Designing a minibinder for a Sporolactobacillus TfoX domain protein

The target is a TfoX N-terminal domain-containing protein from Sporolactobacillus.

Target sequence: MDWEKADRNLGEYLGTLVADYACKKKLMFGAAVYFVNDNMWTGVKGKIVFLRLSENDRLTIQTESDEIRPFEPAPGRFMKEYVEVPESKLADDAFARKWLDISYSYVKSLPPKVKKEKKAPSKSKKQN

Starting binder sequence: DEEEELLEELLEELEEFLDEEEKEEMRRYLRLFRRNGVKPSIVISYLEYLYMYYIAEYGGDSEKVAKLAGRFFKEMWEDYAELEEEEQ

In silico complex, binder last:
């Protein structure tokens, strides 16, 4: 519920799991977060990994394991498309590989996010 | 300490996108939270939620988060107050 620093070993492990996927890593609040076509995919929050899934796949994964819960990054605030995967479940390589593949395929199928234009600062004053 | 420093860094990031009136409003809510004993870790968790929500749902960035900060801080306080009531 409260913010806590992302677990370094978990971040390193997630990094090894996603190394072969086409994705972009960003640091958010000191934690690794991975994007596919600018859609948020998976990342570390404290001692858990959040993972984006279709509605049907969220139901399936939660049926397969009682340890999988809806993602609640802050008290009473849920992000509907995501589940929390505890470190213990992610350490199961077969489980992790299966669900990362399913998740990646889903996120890759989403429309790319609209990005703010990256033009030179001629549109904004950055003189300070 | 470490959590206070992180919170201040995050707020400075948001303030880059705000005018003076918006900055003052955001800082006013932060003083309110401190006076009422809201831990920095709680504030950080709600800011993290806001960043993830707008990036994940709207393809947004820090600018979108900053533009909504005033309303977000009001909603954040209301959520925190609800959880405190359940404890009683």
């Amino acid at each position: 519920m409260d913010w806590e620093k992302a677990d370094r070993n978990l971040g390193e492990y997630l990094g090894t799991l996603v190394a072969d996927y086409a994705c972009k890593k960003k640091l958010m609040f000191g934690a690794a977060v991975y994007f596919v076509n600018d859609n948020m995919w998976t990342g570390v929050k404290g001692k858990i990994v959040f993972l984006r899934l279709s509605e049907n796949d969220r139901l399936t994964i939660q049926t397969e394991s009682d340890e999988i819960r809806p993602f609640e990054p802050a008290p009473g605030r849920f992000m509907k498309e995501y589940v929390e995967v505890p470190e213990s479940k992610l350490a199961d390589d077969a489980f992790a590989r299966k669900w990362l593949d399913i998740s990646y395929s889903y996120v890759k199928s989403l429309p790319p996010k609209v990005k703010k234009e990256k033009k030179a600062p001629s549109k904004s004053k950055k003189q300070n | 300490d470490e959590e206070e420093e992180l919170l201040e860094e995050l707020l400075e990031e948001l303030e880059e996108f705000l005018d003076e009136e918006e900055k003052e409003e955001m800082r006013r809510y932060l003083r309110l939270f401190r006076r009422n004993g809201v831990k920095p870790s709680i504030v950080i968790s709600y800011l993290e939620y806001l960043y993830m929500y707008y990036i994940a749902e709207y393809g947004g960035d820090s600018e979108k988060v900053a533009k909504l900060a005033g309303r977000f801080f009001k909603e954040m306080w209301e959520d925190y107050a609800e959880l405190e009531e359940e404890e009683q």

Nothing here is measured: all structures and effects on binding are a model's predictions.

Round 1. Binder Gly59, in the loop after helix 3, grazes target Lys113. What does p.Gly59Val do?

Prediction: It weakens binding, so the starting design remains the reference, the best so far and the basis for the next change. The variant cannot be placed reliably on the target. The loop may need a backbone shape that suits glycine but strains branched valine.

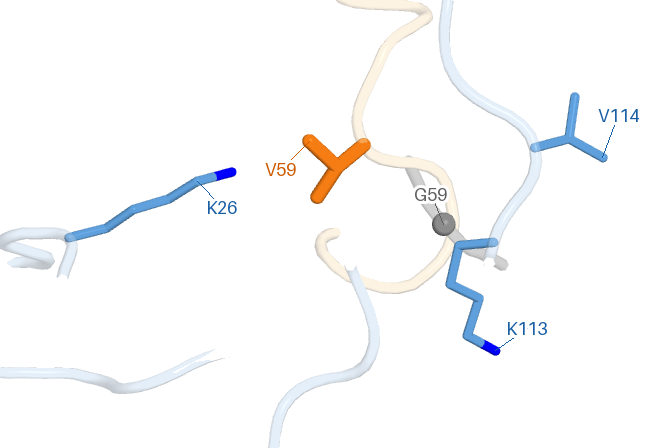
p.Gly59Val, overlaid on the earlier pose near target Lys26, Lys113 and Val114, with the old side chain gray, the new one orange and target residues blue. Only one of the repeated predictions is pictured each time, with dashes for its possible hydrogen bonds; the text follows the consensus of the predictions, so the two can differ.

Round 2. In binder helix 3, Ser41 hydrogen-bonds to target Asp2 and Trp3, Leu47 rests on target Phe29, and Ala56 meets target Met40 and Lys113. What follows from p.Ser41Ala, p.Leu47Thr and p.Ala56Asn?

Prediction: Binding is about the same, and the reference stays. Ala41 and Thr47 keep only faint contact, while Asn56 reaches target Met79 and hydrogen-bonds to Tyr82. Gains and losses may cancel.

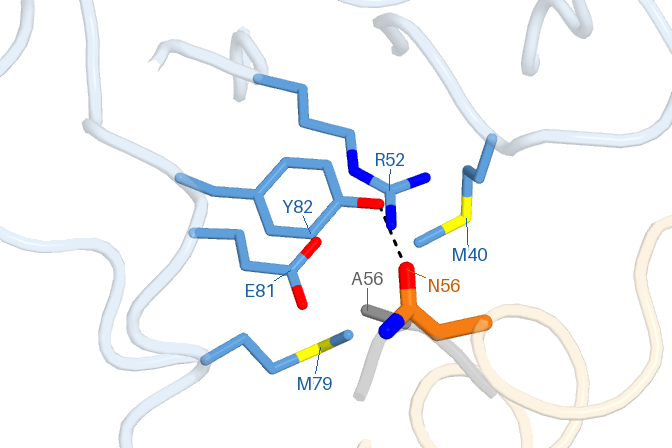
p.Ala56Asn with target Met40, Arg52, Met79 and Tyr82.

Round 3. Binder Tyr46 lies against target Ala74, Pro75 and Arg77, hydrogen-bonding to the Pro75 backbone. Binder Glu57 brushes target Lys113, and binder Asp79 pairs with target Arg77. How do p.Tyr46Leu, p.Glu57Val and p.Asp79Glu fare?

Prediction: Together they weaken binding and leave the pose uncertain. Losing tyrosine's ring and hydroxyl is a plausible cause, though no change is isolated.

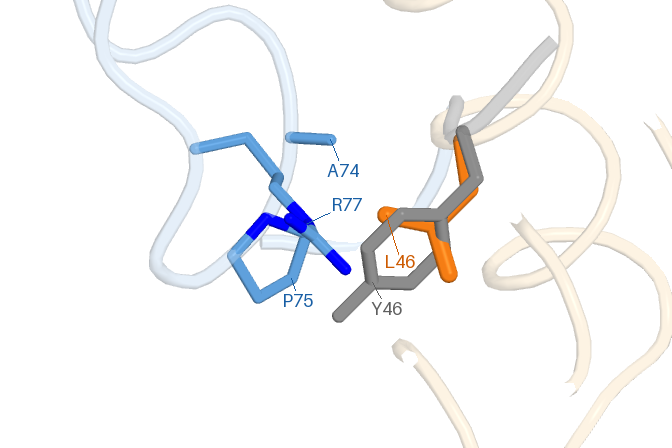
p.Tyr46Leu with target Ala74, Pro75 and Arg77.

Round 4. Binder Glu2, at the start of helix 1, forms a salt bridge with target Lys5. What about p.Glu2Pro?

Prediction: Binding hardly moves, and the reference is kept. Pro2 makes no lasting contact, suggesting the bridge contributes little. Proline is also easily accommodated in a helix's first turn.

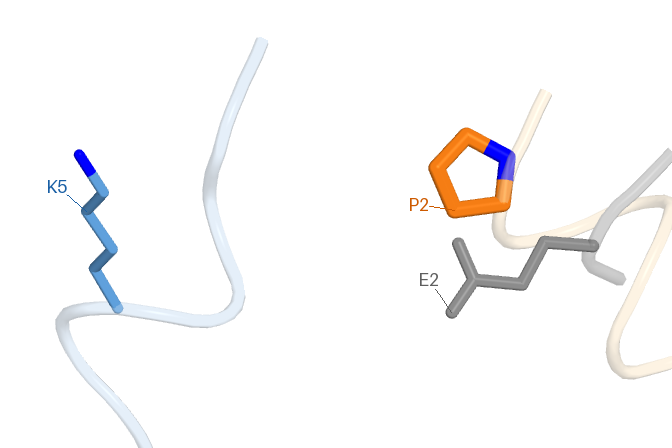
p.Glu2Pro with target Lys5.

Round 5. Binder Met52, in helix 3, nestles among target Met40, Phe50, Phe71 and Met79. What is the effect of p.Met52Arg?

Prediction: Binding weakens, and no dependable pose emerges. Burying a charge among these oily side chains is probably costly.

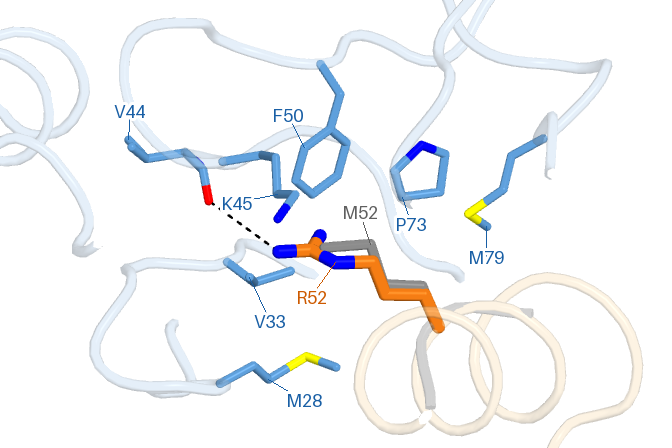
p.Met52Arg with target Met28, Val33, Phe50 and Met79.

Round 6. Binder Glu3 touches target Trp3, and binder Tyr49 lies along target Pro73, Arg77 and Met79. What happens with p.Glu3Phe and p.Tyr49Leu?

Prediction: The pair greatly weakens binding, and the model cannot settle on a pose. Leucine may be a poor substitute for a flat ring against proline and arginine, but Phe3 could share the blame.

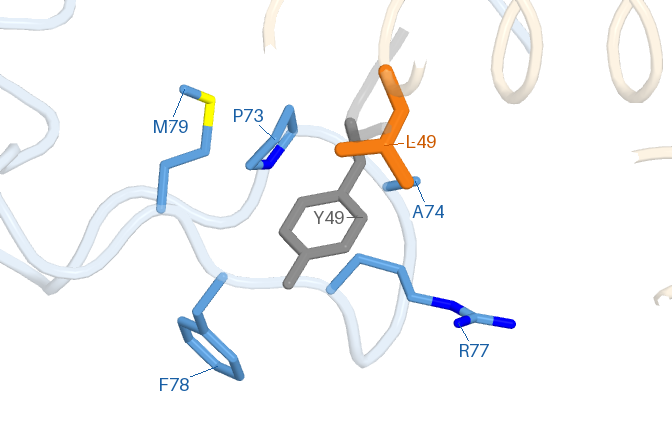
p.Tyr49Leu with target Pro73, Arg77 and Met79.

Round 7. In binder helix 3, Ser45 touches target Trp3 and Ala74, while Glu48 meets target Phe29 and forms a salt bridge with target Lys45. What do p.Ser45Lys and p.Glu48Trp bring?

Prediction: They strengthen binding, and both enter the reference. The pose shifts. Binder Lys45 hydrogen-bonds to the target's Asp2 backbone, and Trp48 contacts target Phe29, Lys45, Phe50, Phe71 and Pro73. A large ring in this aromatic patch may be worth more than the salt bridge, although either change could be responsible.

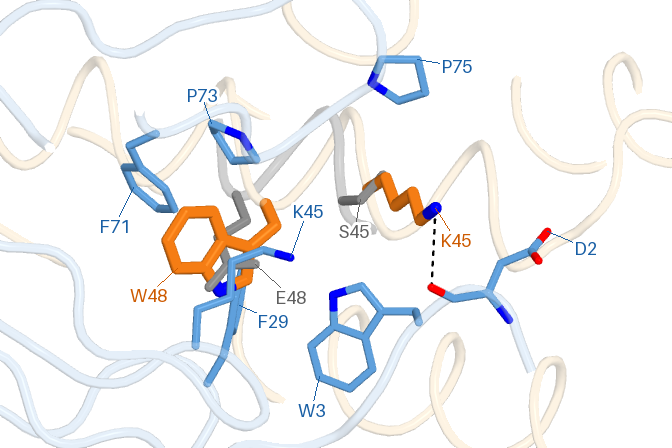
p.Ser45Lys and p.Glu48Trp with target Asp2, Trp3, Phe29, Lys45, Phe71 and Pro73.

Round 8. Binder Glu3 now sits by target Met1 and the like-charged Asp2. Binder Leu14 rests on target Phe29, and binder Asp79 just reaches target Arg77. Where do p.Glu3Gln, p.Leu14Lys and p.Asp79Ser lead?

Prediction: Binding weakens sharply, with no trustworthy pose. Any relief of charge repulsion may be outweighed by putting lysine at a hydrophobic contact, but the effects cannot be separated.

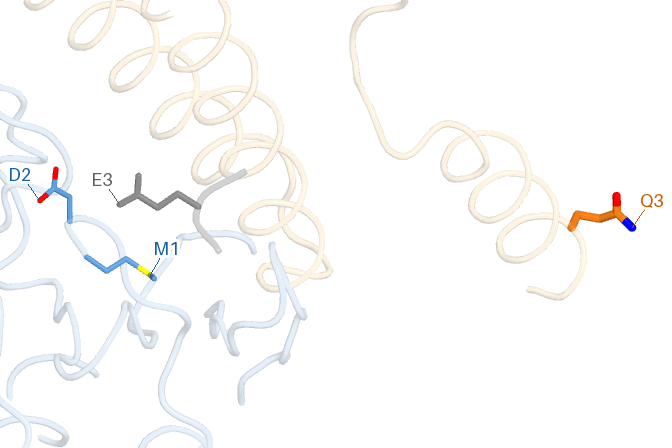
p.Glu3Gln, overlaid on the earlier pose, with target Met1 and Asp2.

Round 9. Binder Leu50, in helix 3, has no consistent contact with the target. Does p.Leu50Tyr matter?

Prediction: This change strengthens binding and joins the reference. Tyr50 reaches Pro121 in the target's C-terminal tail, while binder Trp48 loses touch with target Phe29. Aromatic rings stack well against proline, which likely explains the gain.

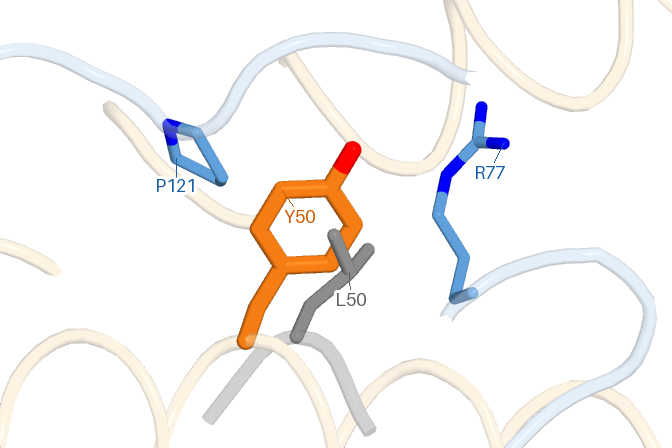
p.Leu50Tyr with target Arg77 and Pro121.

Round 10. Binder Glu13 hydrogen-bonds to the target's Phe29 backbone, and binder Ser41 to target Asp2. Binder Trp48 contacts target Lys45, Phe50, Phe71 and Pro73. What comes of p.Glu13Asn, p.Ser41Ile and p.Trp48Phe?

Prediction: The combination weakens binding. Both hydrogen bonds disappear, Ile41 leans on target Trp3, and Phe48 retains only target Lys45. The smaller ring may underfill the patch, though the lost bonds could also count.

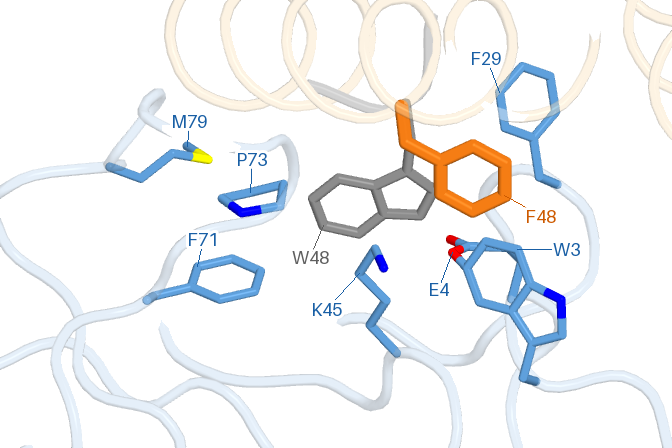
p.Trp48Phe with target Phe29, Lys45, Phe71 and Pro73.

Round 11. Binder Ser41 bonds to target Asp2, binder Leu47 touches target Phe29, and binder Tyr51 covers target Met28 and Phe29. How does the design respond to p.Ser41Arg, p.Leu47Val and p.Tyr51Phe?

Prediction: Binding weakens greatly. Phe51 keeps both partners, but Arg41 and Val47 lose theirs, and binder Glu13 and Lys45 lose hydrogen bonds to the target backbone. Since round 2 tolerated smaller residues at 41 and 47, the contacts do not readily explain so large a drop.

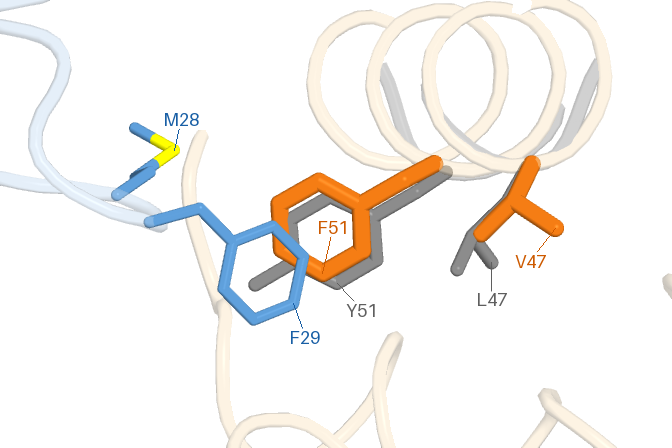
p.Tyr51Phe and p.Leu47Val with target Met28 and Phe29.

Round 12. Binder Ala56, near the end of helix 3, touches target Met40. What does p.Ala56Asp do?

Prediction: Binding is essentially unchanged, and the change is not kept. Asp56 forms salt bridges with target Arg52 and Lys113 and hydrogen-bonds to the Met40 backbone, but binder Met52 loses target Met79 and binder Tyr46 loses target Arg77. Those losses, and the cost of stripping water from a charge, may offset the new bonds.

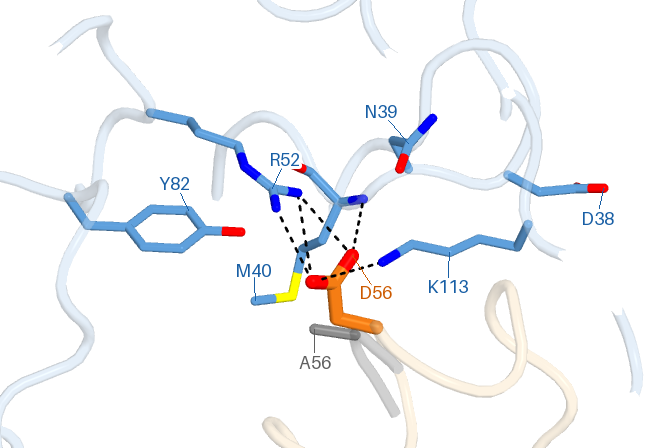
p.Ala56Asp with target Met40, Arg52 and Lys113.

Round 13. Binder Leu10 rests on target Phe29, binder Met52 contacts target Met28, Val33, Met40 and Met79, and binder Ala56 touches target Met40. What is the result of p.Leu10Met, p.Met52Ala and p.Ala56Asp?

Prediction: The trio strengthens binding and becomes the reference. Met10 keeps target Phe29, Ala52 keeps only Met79, and Asp56 makes the same bonds as in round 12. Binder Trp48 gains target Met28. Asp56 alone was neutral, so at least one companion change matters. Perhaps the smaller Ala52 lets its neighbours seat better.

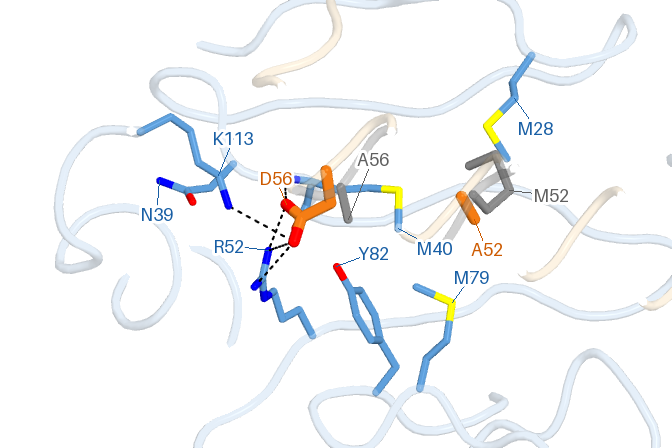
p.Ala56Asp and p.Met52Ala with target Met28, Met40, Arg52, Met79 and Lys113.

Round 14. Binder Leu6, in helix 1, now lacks a regular target partner. What follows from p.Leu6Lys?

Prediction: There is no real change in binding, so Leu6 stays. Lys6 meets target Trp3 and hydrogen-bonds to the Phe29 backbone, but the pose shifts and binder Tyr50 and Tyr53 lose contacts with the target's tail. One region seems to be traded for another.

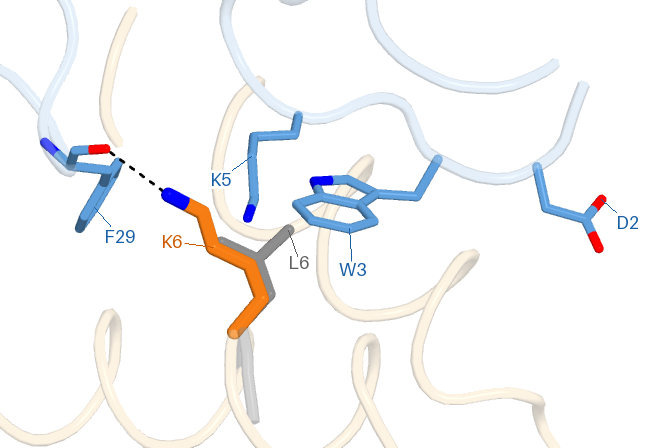
p.Leu6Lys with target Asp2, Trp3, Lys5 and Phe29.

Round 15. Binder Trp48 sits among target Met28, Lys45, Phe50, Phe71 and Pro73, and binder Ala52 touches target Met79. How do p.Trp48Tyr and p.Ala52Pro fare?

Prediction: They weaken binding severely. The pose shifts, taking Tyr48 to target Trp3 and Phe29 and Pro52 to target Lys45 and Pro73. A mid-helix proline probably distorts the main binding helix, and losing tryptophan may add to the damage.

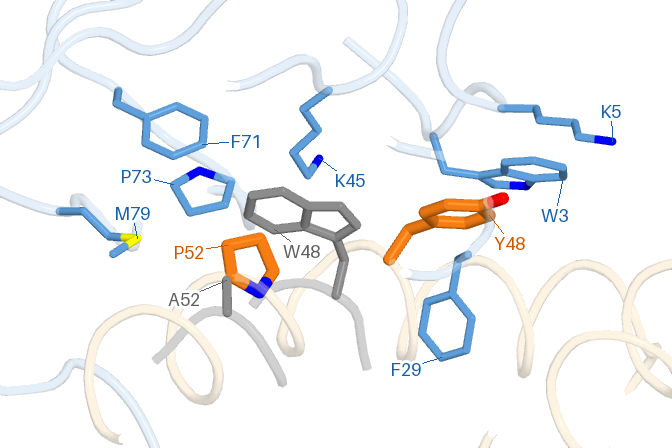
p.Trp48Tyr and p.Ala52Pro with target Trp3, Phe29, Lys45 and Pro73.

Round 16. Binder Glu86, at the end of helix 4, forms a salt bridge with target Lys125. What about p.Glu86Leu?

Prediction: Binding holds roughly level, and the reference stands. Leu86 finds no stable partner. A bridge between exposed chain ends is probably worth little.

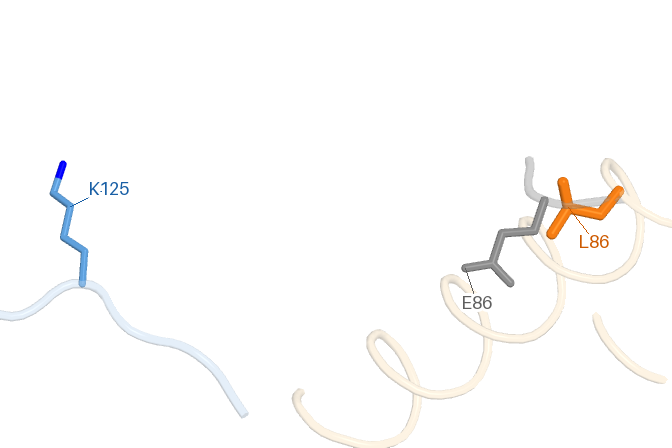
p.Glu86Leu with target Lys125.

Round 17. Binder Ser41 no longer has a consistent partner, the backbone of binder loop residue Gly60 hydrogen-bonds to target Lys26, and binder Glu75 skims target Ala120 and Pro121. What happens with p.Ser41Tyr, p.Gly60Leu and p.Glu75Met?

Prediction: Binding weakens. Tyr41 reaches target Asp2 and Trp3, but Met75 makes no lasting contact and Leu60 loses the Lys26 bond. Binder Asp56 also loses its bridge to target Lys113. A reshaped loop is one possible cause.

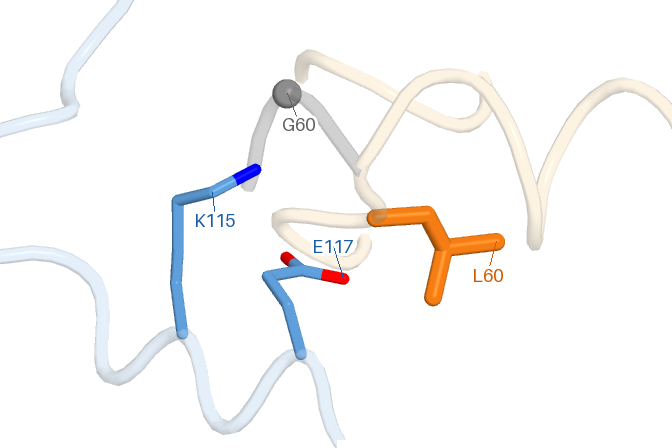
p.Gly60Leu, with the old binder overlaid on the new pose, near target Lys115 and Glu117.

Round 18. Binder Gly60 bonds to target Lys26, and binder Glu86 pairs with target Lys125. What do p.Gly60Leu and p.Glu86Ser do?

Prediction: These changes weaken binding. Neither new residue holds a contact, and binder Asp56 loses its bond to the target's Met40 backbone. Because giving up the Glu86 bridge was harmless in round 16, Leu60 is the likelier cause.

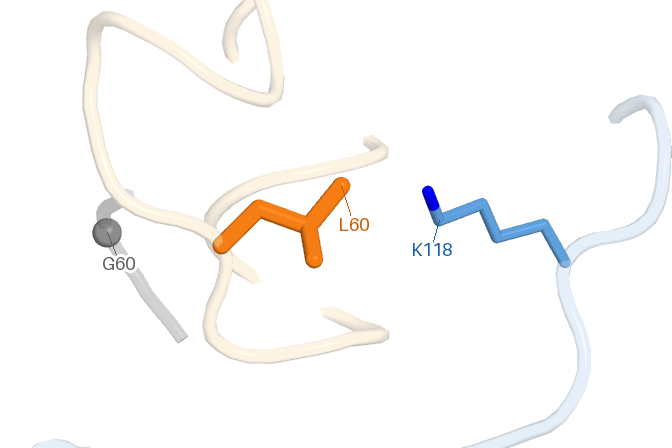
p.Gly60Leu, with the old binder overlaid on the new pose, near target Lys118.

Round 19. Binder Leu6 has no regular partner, binder Tyr58 lies against target Lys118 and hydrogen-bonds to its backbone, and binder Gly60 bonds to target Lys26. Where do p.Leu6Asp, p.Tyr58Glu and p.Gly60Lys lead?

Prediction: Together they weaken binding. Asp6 forms a salt bridge with target Lys5, and Lys60 with target Asp38, but Lys60 also approaches the like-charged target Lys24. Binder Glu58, Glu57 and Tyr53 lose hydrogen bonds to the tail's backbone. The new charge pairs apparently cannot make up for a looser tail and the missing glycine.

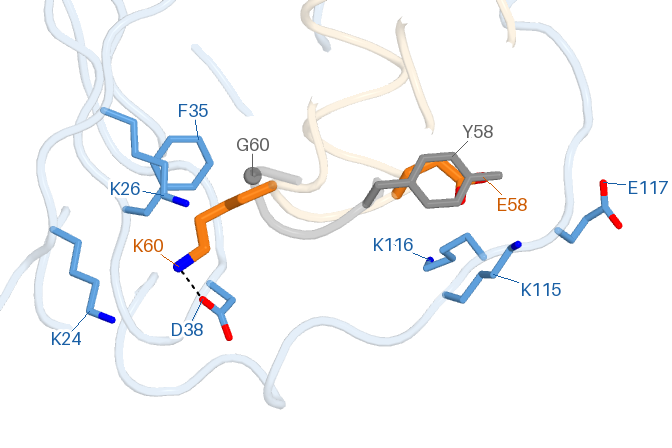
p.Gly60Lys and p.Tyr58Glu with target Lys24, Lys26, Phe35, Asp38 and Lys116.

The best design is the reference from round 13, carrying p.Leu10Met, p.Ser45Lys, p.Glu48Trp, p.Leu50Tyr, p.Met52Ala and p.Ala56Asp. It is predicted to bind far more strongly than the starting design, with a confidently modelled interface.

Its sequence: DEEEELLEEMLEELEEFLDEEEKEEMRRYLRLFRRNGVKPSIVIKYLWYYYAYYIDEYGGDSEKVAKLAGRFFKEMWEDYAELEEEEQ

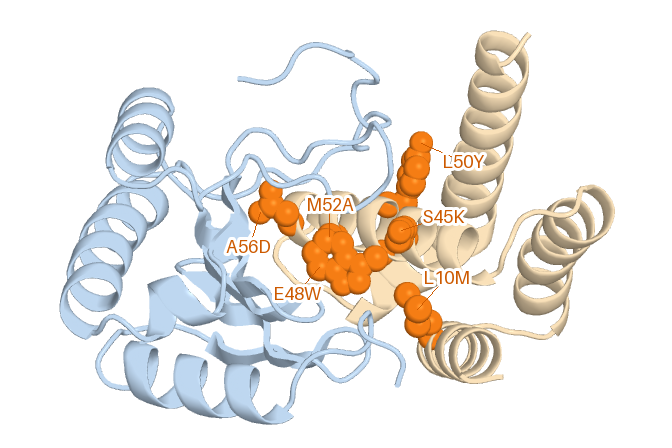
The whole final complex, with the target pale blue, the binder pale orange and side chains that differ from the start as orange spheres.

The predictions favor an interface carried by aromatic side chains on binder helix 3. Tryptophan at 48 suits the patch formed by target Met28, Phe50, Phe71 and Pro73, with lysine at binder position 45 beside target Ala74 and Pro75. Binder tyrosines at 46 and 49 cover the target loop from Pro73 to Met79, while those at 50, 53, 54 and 58 hold the tail from Lys118 to Pro121. Binder Met10, Leu14 and Tyr51 give target Phe29 hydrophobic company. Aspartate at binder position 56 complements target Arg52 and Lys113, though its design gains only when Ala52 and Met10 come too.

The predictions argue against arginine or proline at binder position 52, smaller rings at 48, leucine at 46 or 49, and replacing glycine at 59 or 60, although most of these were tried only alongside other changes. Salt bridges at the binder's ends appear dispensable, and adding contacts does not by itself improve predicted binding.